A nanobody against a hydrogenase expression/formation protein

The target is a hydrogenase expression/formation protein from the Terrabacteria group, possibly one domain of it.

Target sequence: MKKIVLLGIGNLLYSDEGLGVQVVQALQREYFFPDNVEVVDGGTQGLLLLEYLEEADYFLCVDAVNGGEEPGTLIRMEREELPHYVGIKMSQHQLGFQEVLALARLRGTLPEKIVLLGLQPASFDFGMELSAPIYQALPTLKEALLEQLREWDAMPLKIE

The binder is a nanobody of 124 residues, numbered here sequentially along the chain.

Starting design: QVQLQESGGGLVQTGGSLRLSCKASGRSVSELSVAWSRQAPGKQREFVASIVAGDDTEYYSGSVKGRFTVSRDNAKETVYLQMNDLKPEDSAVYYCAAKLLLTSGGISRIKTYWGRGTQVTVSS

Backbone model:
């Protein structure tokens, strides 16, 4: 059975930069996951996340992604696309995650599958609230995450 | 880590009652949010009931609400599912699952553990 890590990263203090953490925290509350899935609120911890990346066979990451799109646009990147997009500007905490990816590559420990799902942010202002475009797009991001888990045969049980 | 063992299943007539037990080891059951699910042959696993760590908030699926009660006994390290007014459509393998919140180095993670299940068969 493949080990799956679902990881949210971001900074809750800076509006849309926190969206990855907010979504993962919601999923942690709303679902019971299969026992091969670990759901991780990574916050802004950077290189401390290396262990979660290296332990995964399949890795699903959630974050704000600057793809040059309209705010709230869903952005998806896969393992093969990550080298092409290493230079894409994400939030500042993603410099640490890019370093984690680079270190795992050098160590030969990258997961078999890596998917990043995110939204194009509108705001990084100081504050805990998501911008309206991001708040409105959260259901779409959540459904994309659940669909990715379903494709990996890891659909969680929703609490009713 | 956490191990879960279900017990209390069996054969019962329509209208009857059973009490299922989910015994936890490795951690105190007081630290765990626990759910009951069930799976009938050829069907997907479905949520039945849950009890939240800390405040013991209870949730029930619509199909069992009013008939089933979930409860926690910390002294016995056990979560119970009391099933009353059983119907043939309640026949399934019943599984318990536990969520454990782990925090280390500023990282929070949820690990989920599943039991092996106990068979409930409700005869007509």

Every structure and every binding outcome described here comes from a computer prediction, not from a laboratory measurement.

The first design carries S33N/K111R, with the starting design as the template. Ser33, in CDR1, only grazes the target's Phe32. Lys111, in CDR3, lies against the target's Glu38 but also sits near its Lys3, a like charge. S33N/K111R vs. the template, predicted binding: a plain advantage to the template, which stays. Asn33 still only grazes Phe32, while Arg111 gains a salt bridge with Glu38 and remains near Lys3. The binder's Arg109 already pairs with Glu38, so a second arginine there may add little.

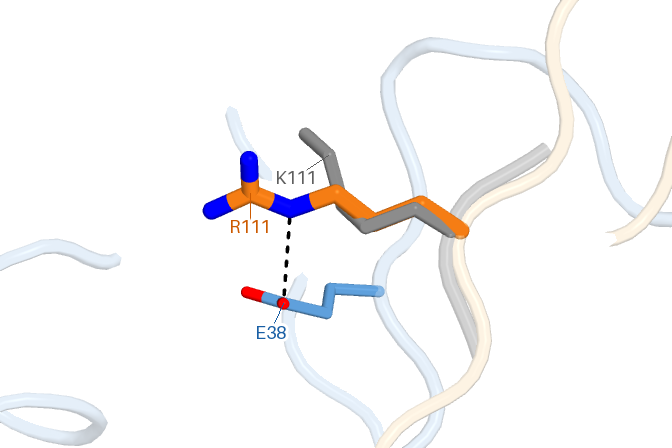
K111R beside the target's Glu38, with the old side chain gray, the new one orange and the target residue blue. Throughout, dashed lines are the polar contacts of just the one model drawn; the text counts only contacts that most of the models share.

The next design carries S28A/V52T. Ser28 is in CDR1 and Val52 in CDR2, and neither has a steady contact with the target. Here is the call for S28A/V52T: predicted binding is plainly up, and this design becomes the template. Ala28 and Thr52 make no steady contact either, so the contacts don't explain the gain, and nothing separates the two mutations.

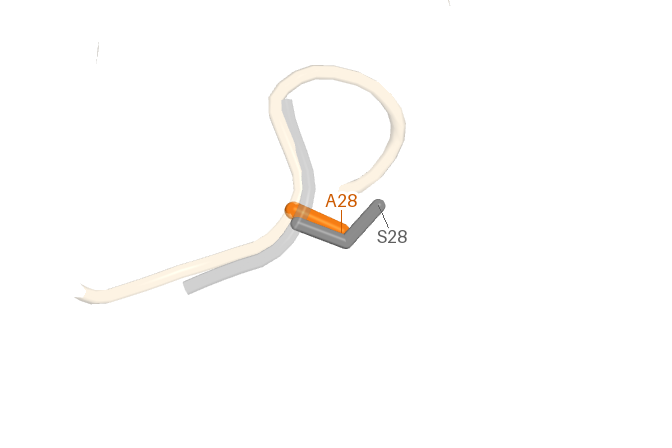
S28A in CDR1, where no target residue is close enough to be drawn.

S33G/K111R/T112V follows. Ser33 grazes Phe32, Lys111 lies against Glu38, and Thr112, also in CDR3, packs against the target's Phe32 and Phe33. Within the binder, the S33G/K111R/T112V change is predicted to decrease affinity for the target by a large margin, so the template stays. The model finds no reliable placement for this complex, which leaves no new contacts to compare. Valine is about as large as threonine but lacks its hydroxyl, and that lost polarity may matter; the design can't say which mutation does the harm.

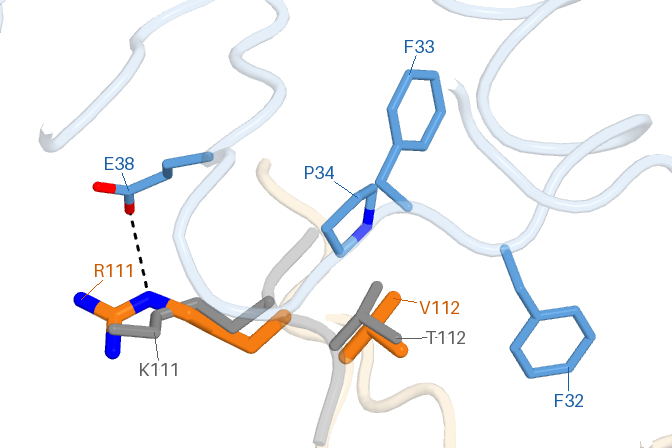
T112V and K111R, with the target's Phe32, Phe33, Pro34 and Glu38.

R109W/I110N changes two neighbors in CDR3. Arg109 forms a salt bridge with the target's Glu38, hydrogen-bonds to Tyr52 and packs against both, as well as Val40. Ile110 packs on Gln28, and its backbone pairs with that of Val39. R109W/I110N vs. the template, predicted binding: a plain advantage to the template, which is kept. Trp109 keeps a hydrogen bond to Glu38 and its packing on Glu38 and Val40, but loses Tyr52; Asn110 keeps both of its predecessor's contacts. Elsewhere, the binder's Ser37 gains packing on Leu157, while Lys99, Lys111 and Thr112 each lose a contact. A likely cost is the missing positive charge opposite Glu38.

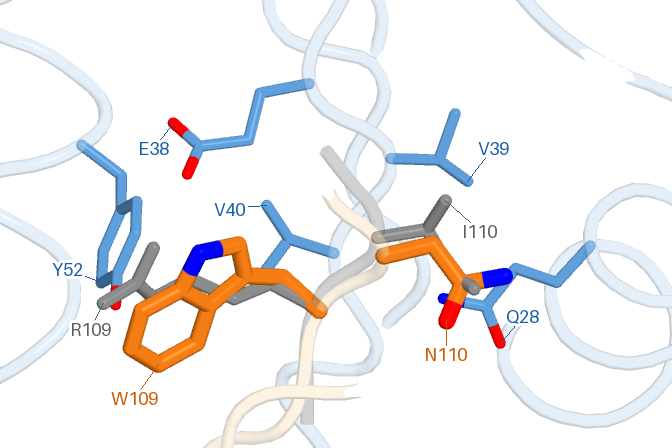
R109W and I110N, with the target's Gln28, Glu38, Val39, Val40 and Tyr52.

S50G/R109K pairs a CDR2 mutation with one in CDR3. Ser50 brushes the target's Ile159, and Arg109 holds Glu38, Val40 and Tyr52 as before. Here is the call for S50G/R109K: predicted binding is far down, and the template stays. No dependable pose emerges. Lysine keeps arginine's positive charge, so loss of charge is not the explanation, and the design doesn't separate the effect of Lys109 from that of Gly50.

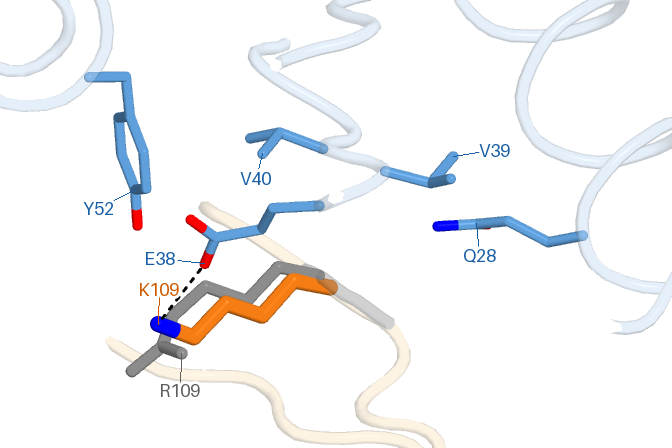
R109K, with the target's Gln28, Glu38, Val39, Val40 and Tyr52.

S50D/K99R returns to Ser50, beside Ile159, and adds Lys99 in CDR3. The side chain of Lys99 hydrogen-bonds to the target's backbone at Gln28, Arg29 and Tyr31, and packs on Phe32. Within the binder, the S50D/K99R change is predicted to decrease affinity for the target greatly; the template is unchanged. Again the model can't place the complex with confidence. Asp50 would put a negative charge near greasy Ile159, a plausible penalty, though the bulkier Arg99 could share the blame.

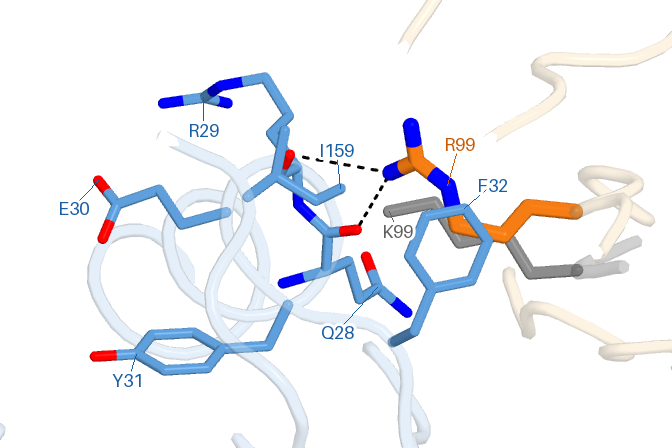
K99R, with the target's Gln28, Arg29, Glu30, Tyr31, Phe32 and Ile159.

V34G/Y59W touches CDR1 and CDR2. Val34 makes only slight contact with the target's Phe32, while Tyr59 packs on Ile159. V34G/Y59W vs. the template, predicted binding: a large advantage to the template, which remains. Gly34 still only skims Phe32, and Trp59 still packs on Ile159, so the contacts don't account for so large a drop. Glycine does give up valine's greasy side chain, which may be part of it.

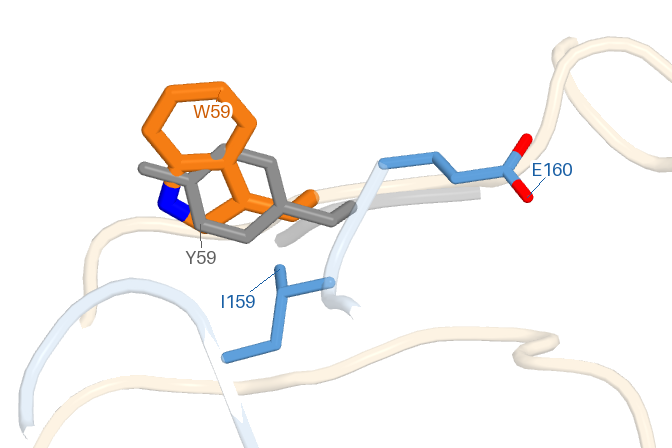
Y59W, with the target's Ile159 and Glu160.

A35V/I107L swaps greasy residues for greasy residues. Ala35, in CDR1, packs on the target's Phe32; Ile107, in CDR3, packs on Gln45, Leu48, Leu49 and Tyr52. Here is the call for A35V/I107L: predicted binding is far down, and the template holds. The pose is unreliable, so the new contacts are unknown. Polarity barely changes, which suggests that size and shape matter here: valine is larger than alanine, and leucine branches differently from isoleucine.

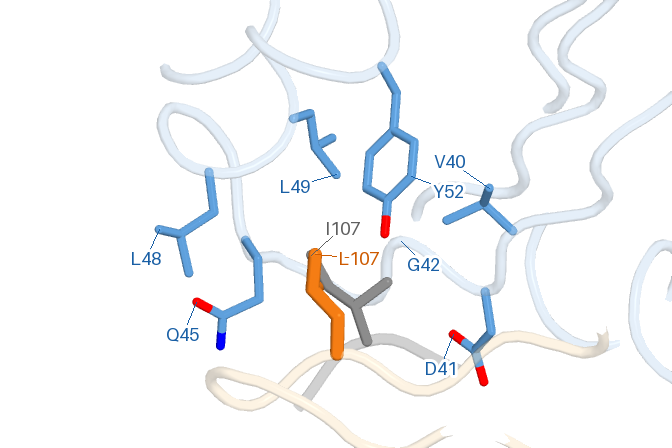
I107L, with the target's Val40, Asp41, Gly42, Gln45, Leu48, Leu49 and Tyr52.

G105N/R109Y stays within CDR3. Gly105 lightly touches the target's Gln45 and Leu48, and Arg109 keeps its salt bridge with Glu38 and its hold on Tyr52. Within the binder, the G105N/R109Y change is predicted to decrease affinity for the target by a wide margin, and the template stays. No trustworthy pose is available. Tyrosine can't supply arginine's charge to Glu38, a likely part of the loss, but Asn105 is not cleared.

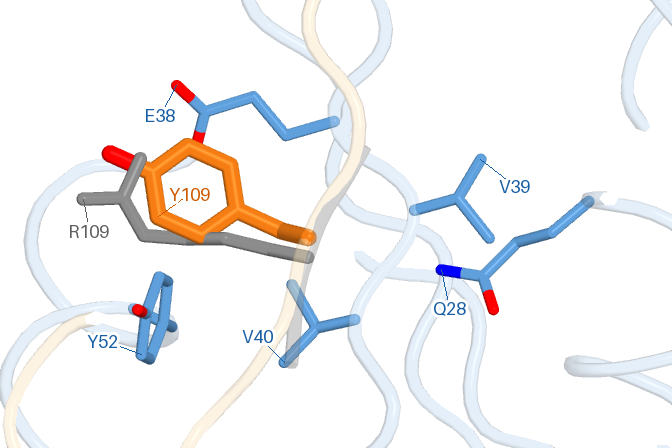
R109Y, with the target's Gln28, Glu38, Val39, Val40 and Tyr52.

A98L/R109H/I110V alters three CDR3 residues. Ala98 barely meets the target's Phe32, Arg109 grips Glu38, Val40 and Tyr52, and Ile110 packs on Gln28 while pairing with the backbone of Val39. A98L/R109H/I110V vs. the template, predicted binding: a plain advantage to the template, which is retained. Leu98 and Val110 keep their predecessors' contacts. His109 hydrogen-bonds to Glu38 and packs on it and Val40, but the salt bridge and Tyr52 are gone. Lys111 trades its packing on Glu38 for a hydrogen bond to the backbone of Asp35, and Trp114 gains packing on Phe32. Histidine is mostly uncharged at neutral pH, which may weaken its hold on Glu38.

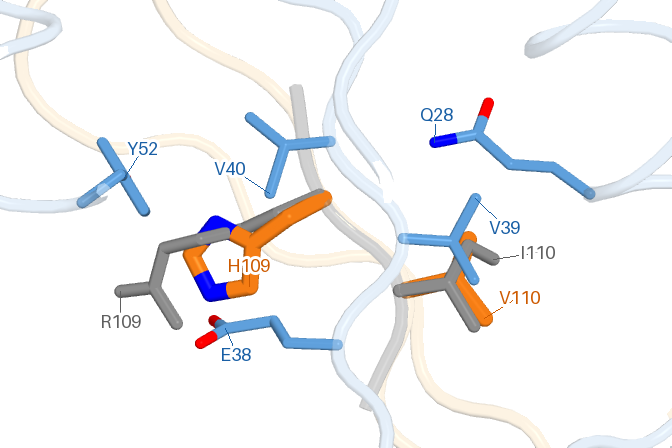
R109H and I110V, with the target's Gln28, Glu38, Val39, Val40 and Tyr52.

V34Y/G105L/R109K combines three positions already described: Val34 at the edge of Phe32, Gly105 near Gln45 and Leu48, and Arg109 on Glu38, Val40 and Tyr52. Here is the call for V34Y/G105L/R109K: predicted binding is flat, about level with the template, which is kept. Tyr34 and Leu105 make the same slight contacts as before. Lys109 keeps the salt bridge and all the packing, losing only the hydrogen bond to Tyr52. Thr112 gains a hydrogen bond to the backbone of Phe33, and Lys111 loses its packing on Glu38. The retained positive charge probably helps Lys109 to be tolerated here.

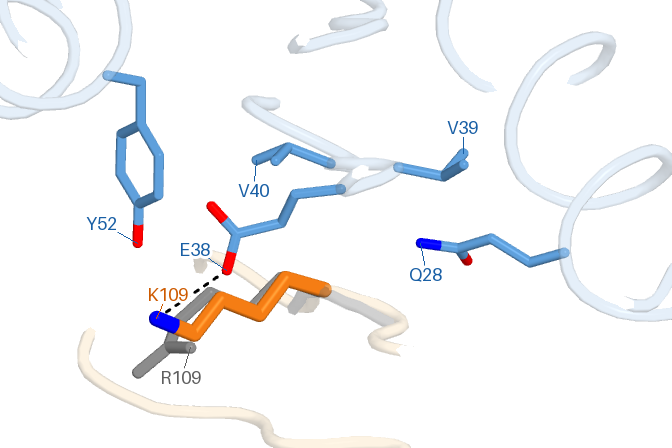
R109K, this time alongside V34Y and G105L, with the target's Gln28, Glu38, Val39, Val40 and Tyr52.

G106Q/R109S is again confined to CDR3. Gly106 just reaches the target's Gln45, and Arg109 makes its usual contacts with Glu38, Val40 and Tyr52. Within the binder, the G106Q/R109S change is predicted to increase affinity for the target plainly, and the design becomes the template. Gln106 now hydrogen-bonds to Gln45 and packs on it. Ser109 keeps a hydrogen bond to Glu38 and packing on Glu38 and Val40, but gives up the salt bridge and Tyr52, and Lys111 comes near Lys3. The new polar contact at Gln45 may outweigh what Ser109 loses, though the two were not tested apart.

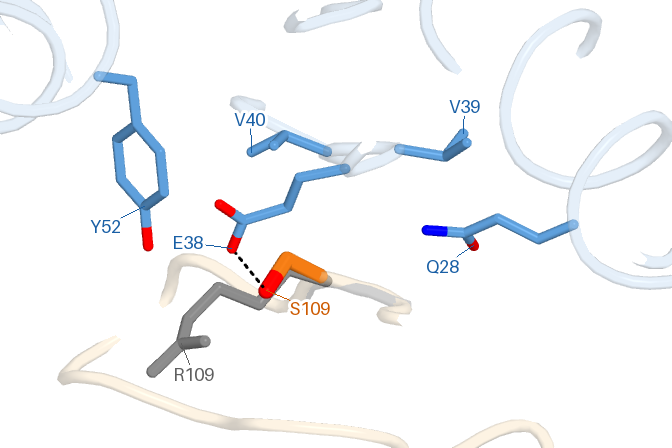
R109S, with the target's Gln28, Glu38, Val39, Val40 and Tyr52.

V34P/S108G brings in Ser108, a CDR3 residue whose backbone pairs with that of the target's Asp41, along with Val34 at the edge of Phe32. V34P/S108G vs. the template, predicted binding: a plain advantage to the template, which stays. Pro34 still just skims Phe32. Gly108 keeps the pairing with Asp41 and adds a backbone hydrogen bond to Gln28; Ser50 now packs on Phe32, and Lys111 is no longer close to Lys3. These contacts look no poorer, so they don't explain the loss. Proline stiffens a chain and glycine loosens it, and either effect could be at work.

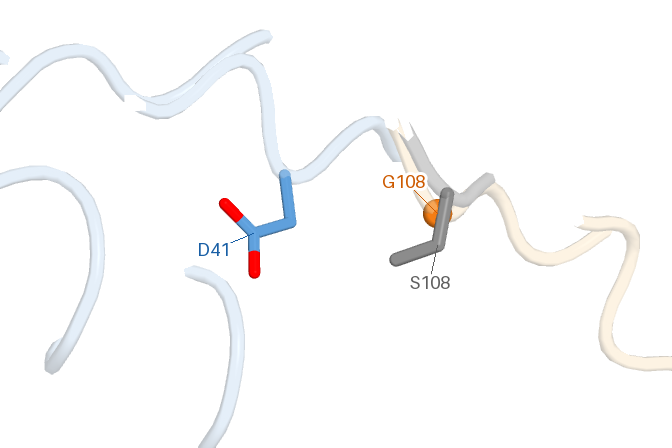
S108G, with the target's Asp41.

I107K/S109L changes Ile107, which packs on the target's Gln45, Leu48 and Tyr52, and Ser109, which hydrogen-bonds to Glu38 and packs on it and Val40. Here is the call for I107K/S109L: predicted binding is far down, and the template is unchanged. The complex has no settled pose. Lysine brings a charge to a partly greasy patch, and leucine's side chain can't hydrogen-bond to Glu38; either could contribute.

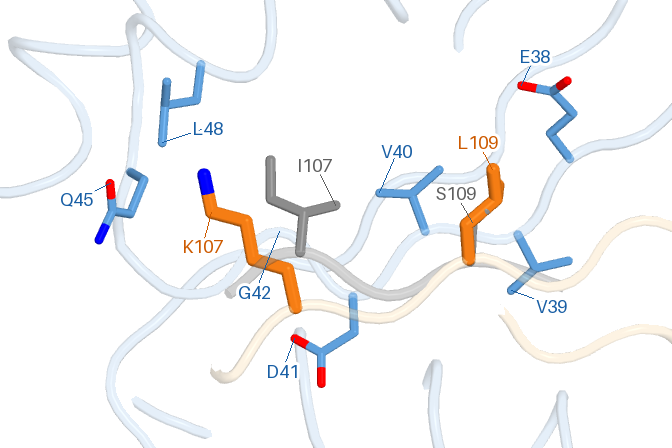
I107K and S109L, with the target's Glu38, Val39, Val40, Asp41, Gly42, Gln45 and Leu48.

V34L/S109R/I110L changes Val34, still at the margin of Phe32, Ser109 on Glu38 and Val40, and Ile110, which packs on Gln28 and pairs with the backbone of Val39. Within the binder, the V34L/S109R/I110L change is predicted to increase affinity for the target plainly, and this design becomes the template. Arg109 restores the salt bridge with Glu38 and the packing on Tyr52. Leu110 keeps the backbone pairing and packs on Phe33 and Val39 as well as Gln28. Leu34 touches Phe32 no more than before, and Ile107 loses Leu48. Regained charge and wider greasy contact are the likely reasons, in unknown shares.

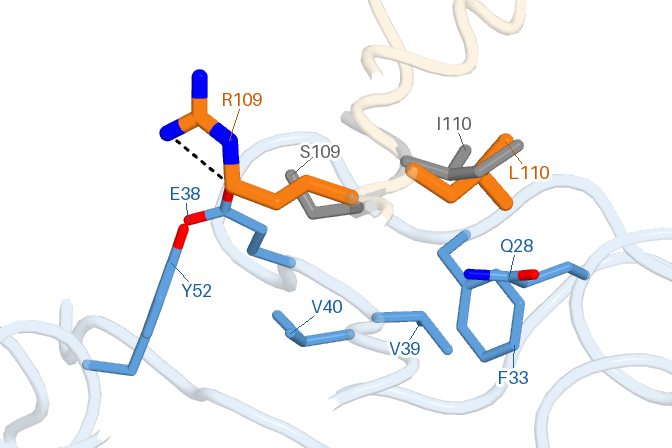
S109R and I110L, with the target's Gln28, Phe33, Glu38, Val39, Val40 and Tyr52.

This last design is the overall best, with predicted binding far stronger than that of the starting design. It differs from the start by S28A, V34L, V52T, G106Q and I110L, and has arginine at 109, as the start does.

Final design: QVQLQESGGGLVQTGGSLRLSCKASGRAVSELSLAWSRQAPGKQREFVASITAGDDTEYYSGSVKGRFTVSRDNAKETVYLQMNDLKPEDSAVYYCAAKLLLTSGQISRLKTYWGRGTQVTVSS

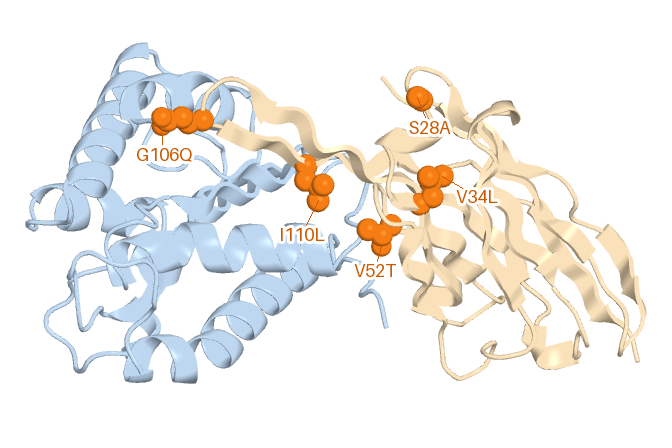
The whole final complex, target pale blue and binder pale orange, with the side chains that differ from the start as orange spheres.

What this target wants, as far as the predictions show, is a CDR3 that lies along its strand from Glu38 to Asp41 and reaches the helix residues beyond. Position 109 faces Glu38, and the predictions favor a positive charge there. Arginine is in the best design and lysine holds level once, although lysine also appears in one very poor design. Tryptophan, tyrosine, histidine and leucine all appear in weaker designs. Serine appears in a stronger one, beside G106Q, so the charge helps without being strictly required.

Around it, position 106 favors glutamine, a polar partner for Gln45. Position 107 favors isoleucine against Gln45, Leu49 and Tyr52, since leucine and lysine both come with large losses. Position 110 favors leucine over the asparagine and valine found in weaker designs. At 99, lysine reaches the target's backbone and packs on Phe32, and the one design with arginine there does far worse. At 111, lysine is the safer choice, as arginine is in two weaker designs.

In CDR1, position 34 accepts leucine or tyrosine, while glycine and proline accompany losses. Ala35 is best left small against Phe32, and Ser50 in CDR2 is best left alone, since glycine and aspartate there both come with large drops. Phe47, on Leu157, Ile159 and Glu160, and Trp114, on Phe33 and Asp35, were never changed, so their importance is inferred from contacts alone.

What to avoid, then, is an uncharged bulky side chain facing Glu38, a charge at 107, and reshaping of the residues that meet Phe32. Nearly all of these lessons come from mutations made together, so each is a lean in the predictions rather than a proven rule.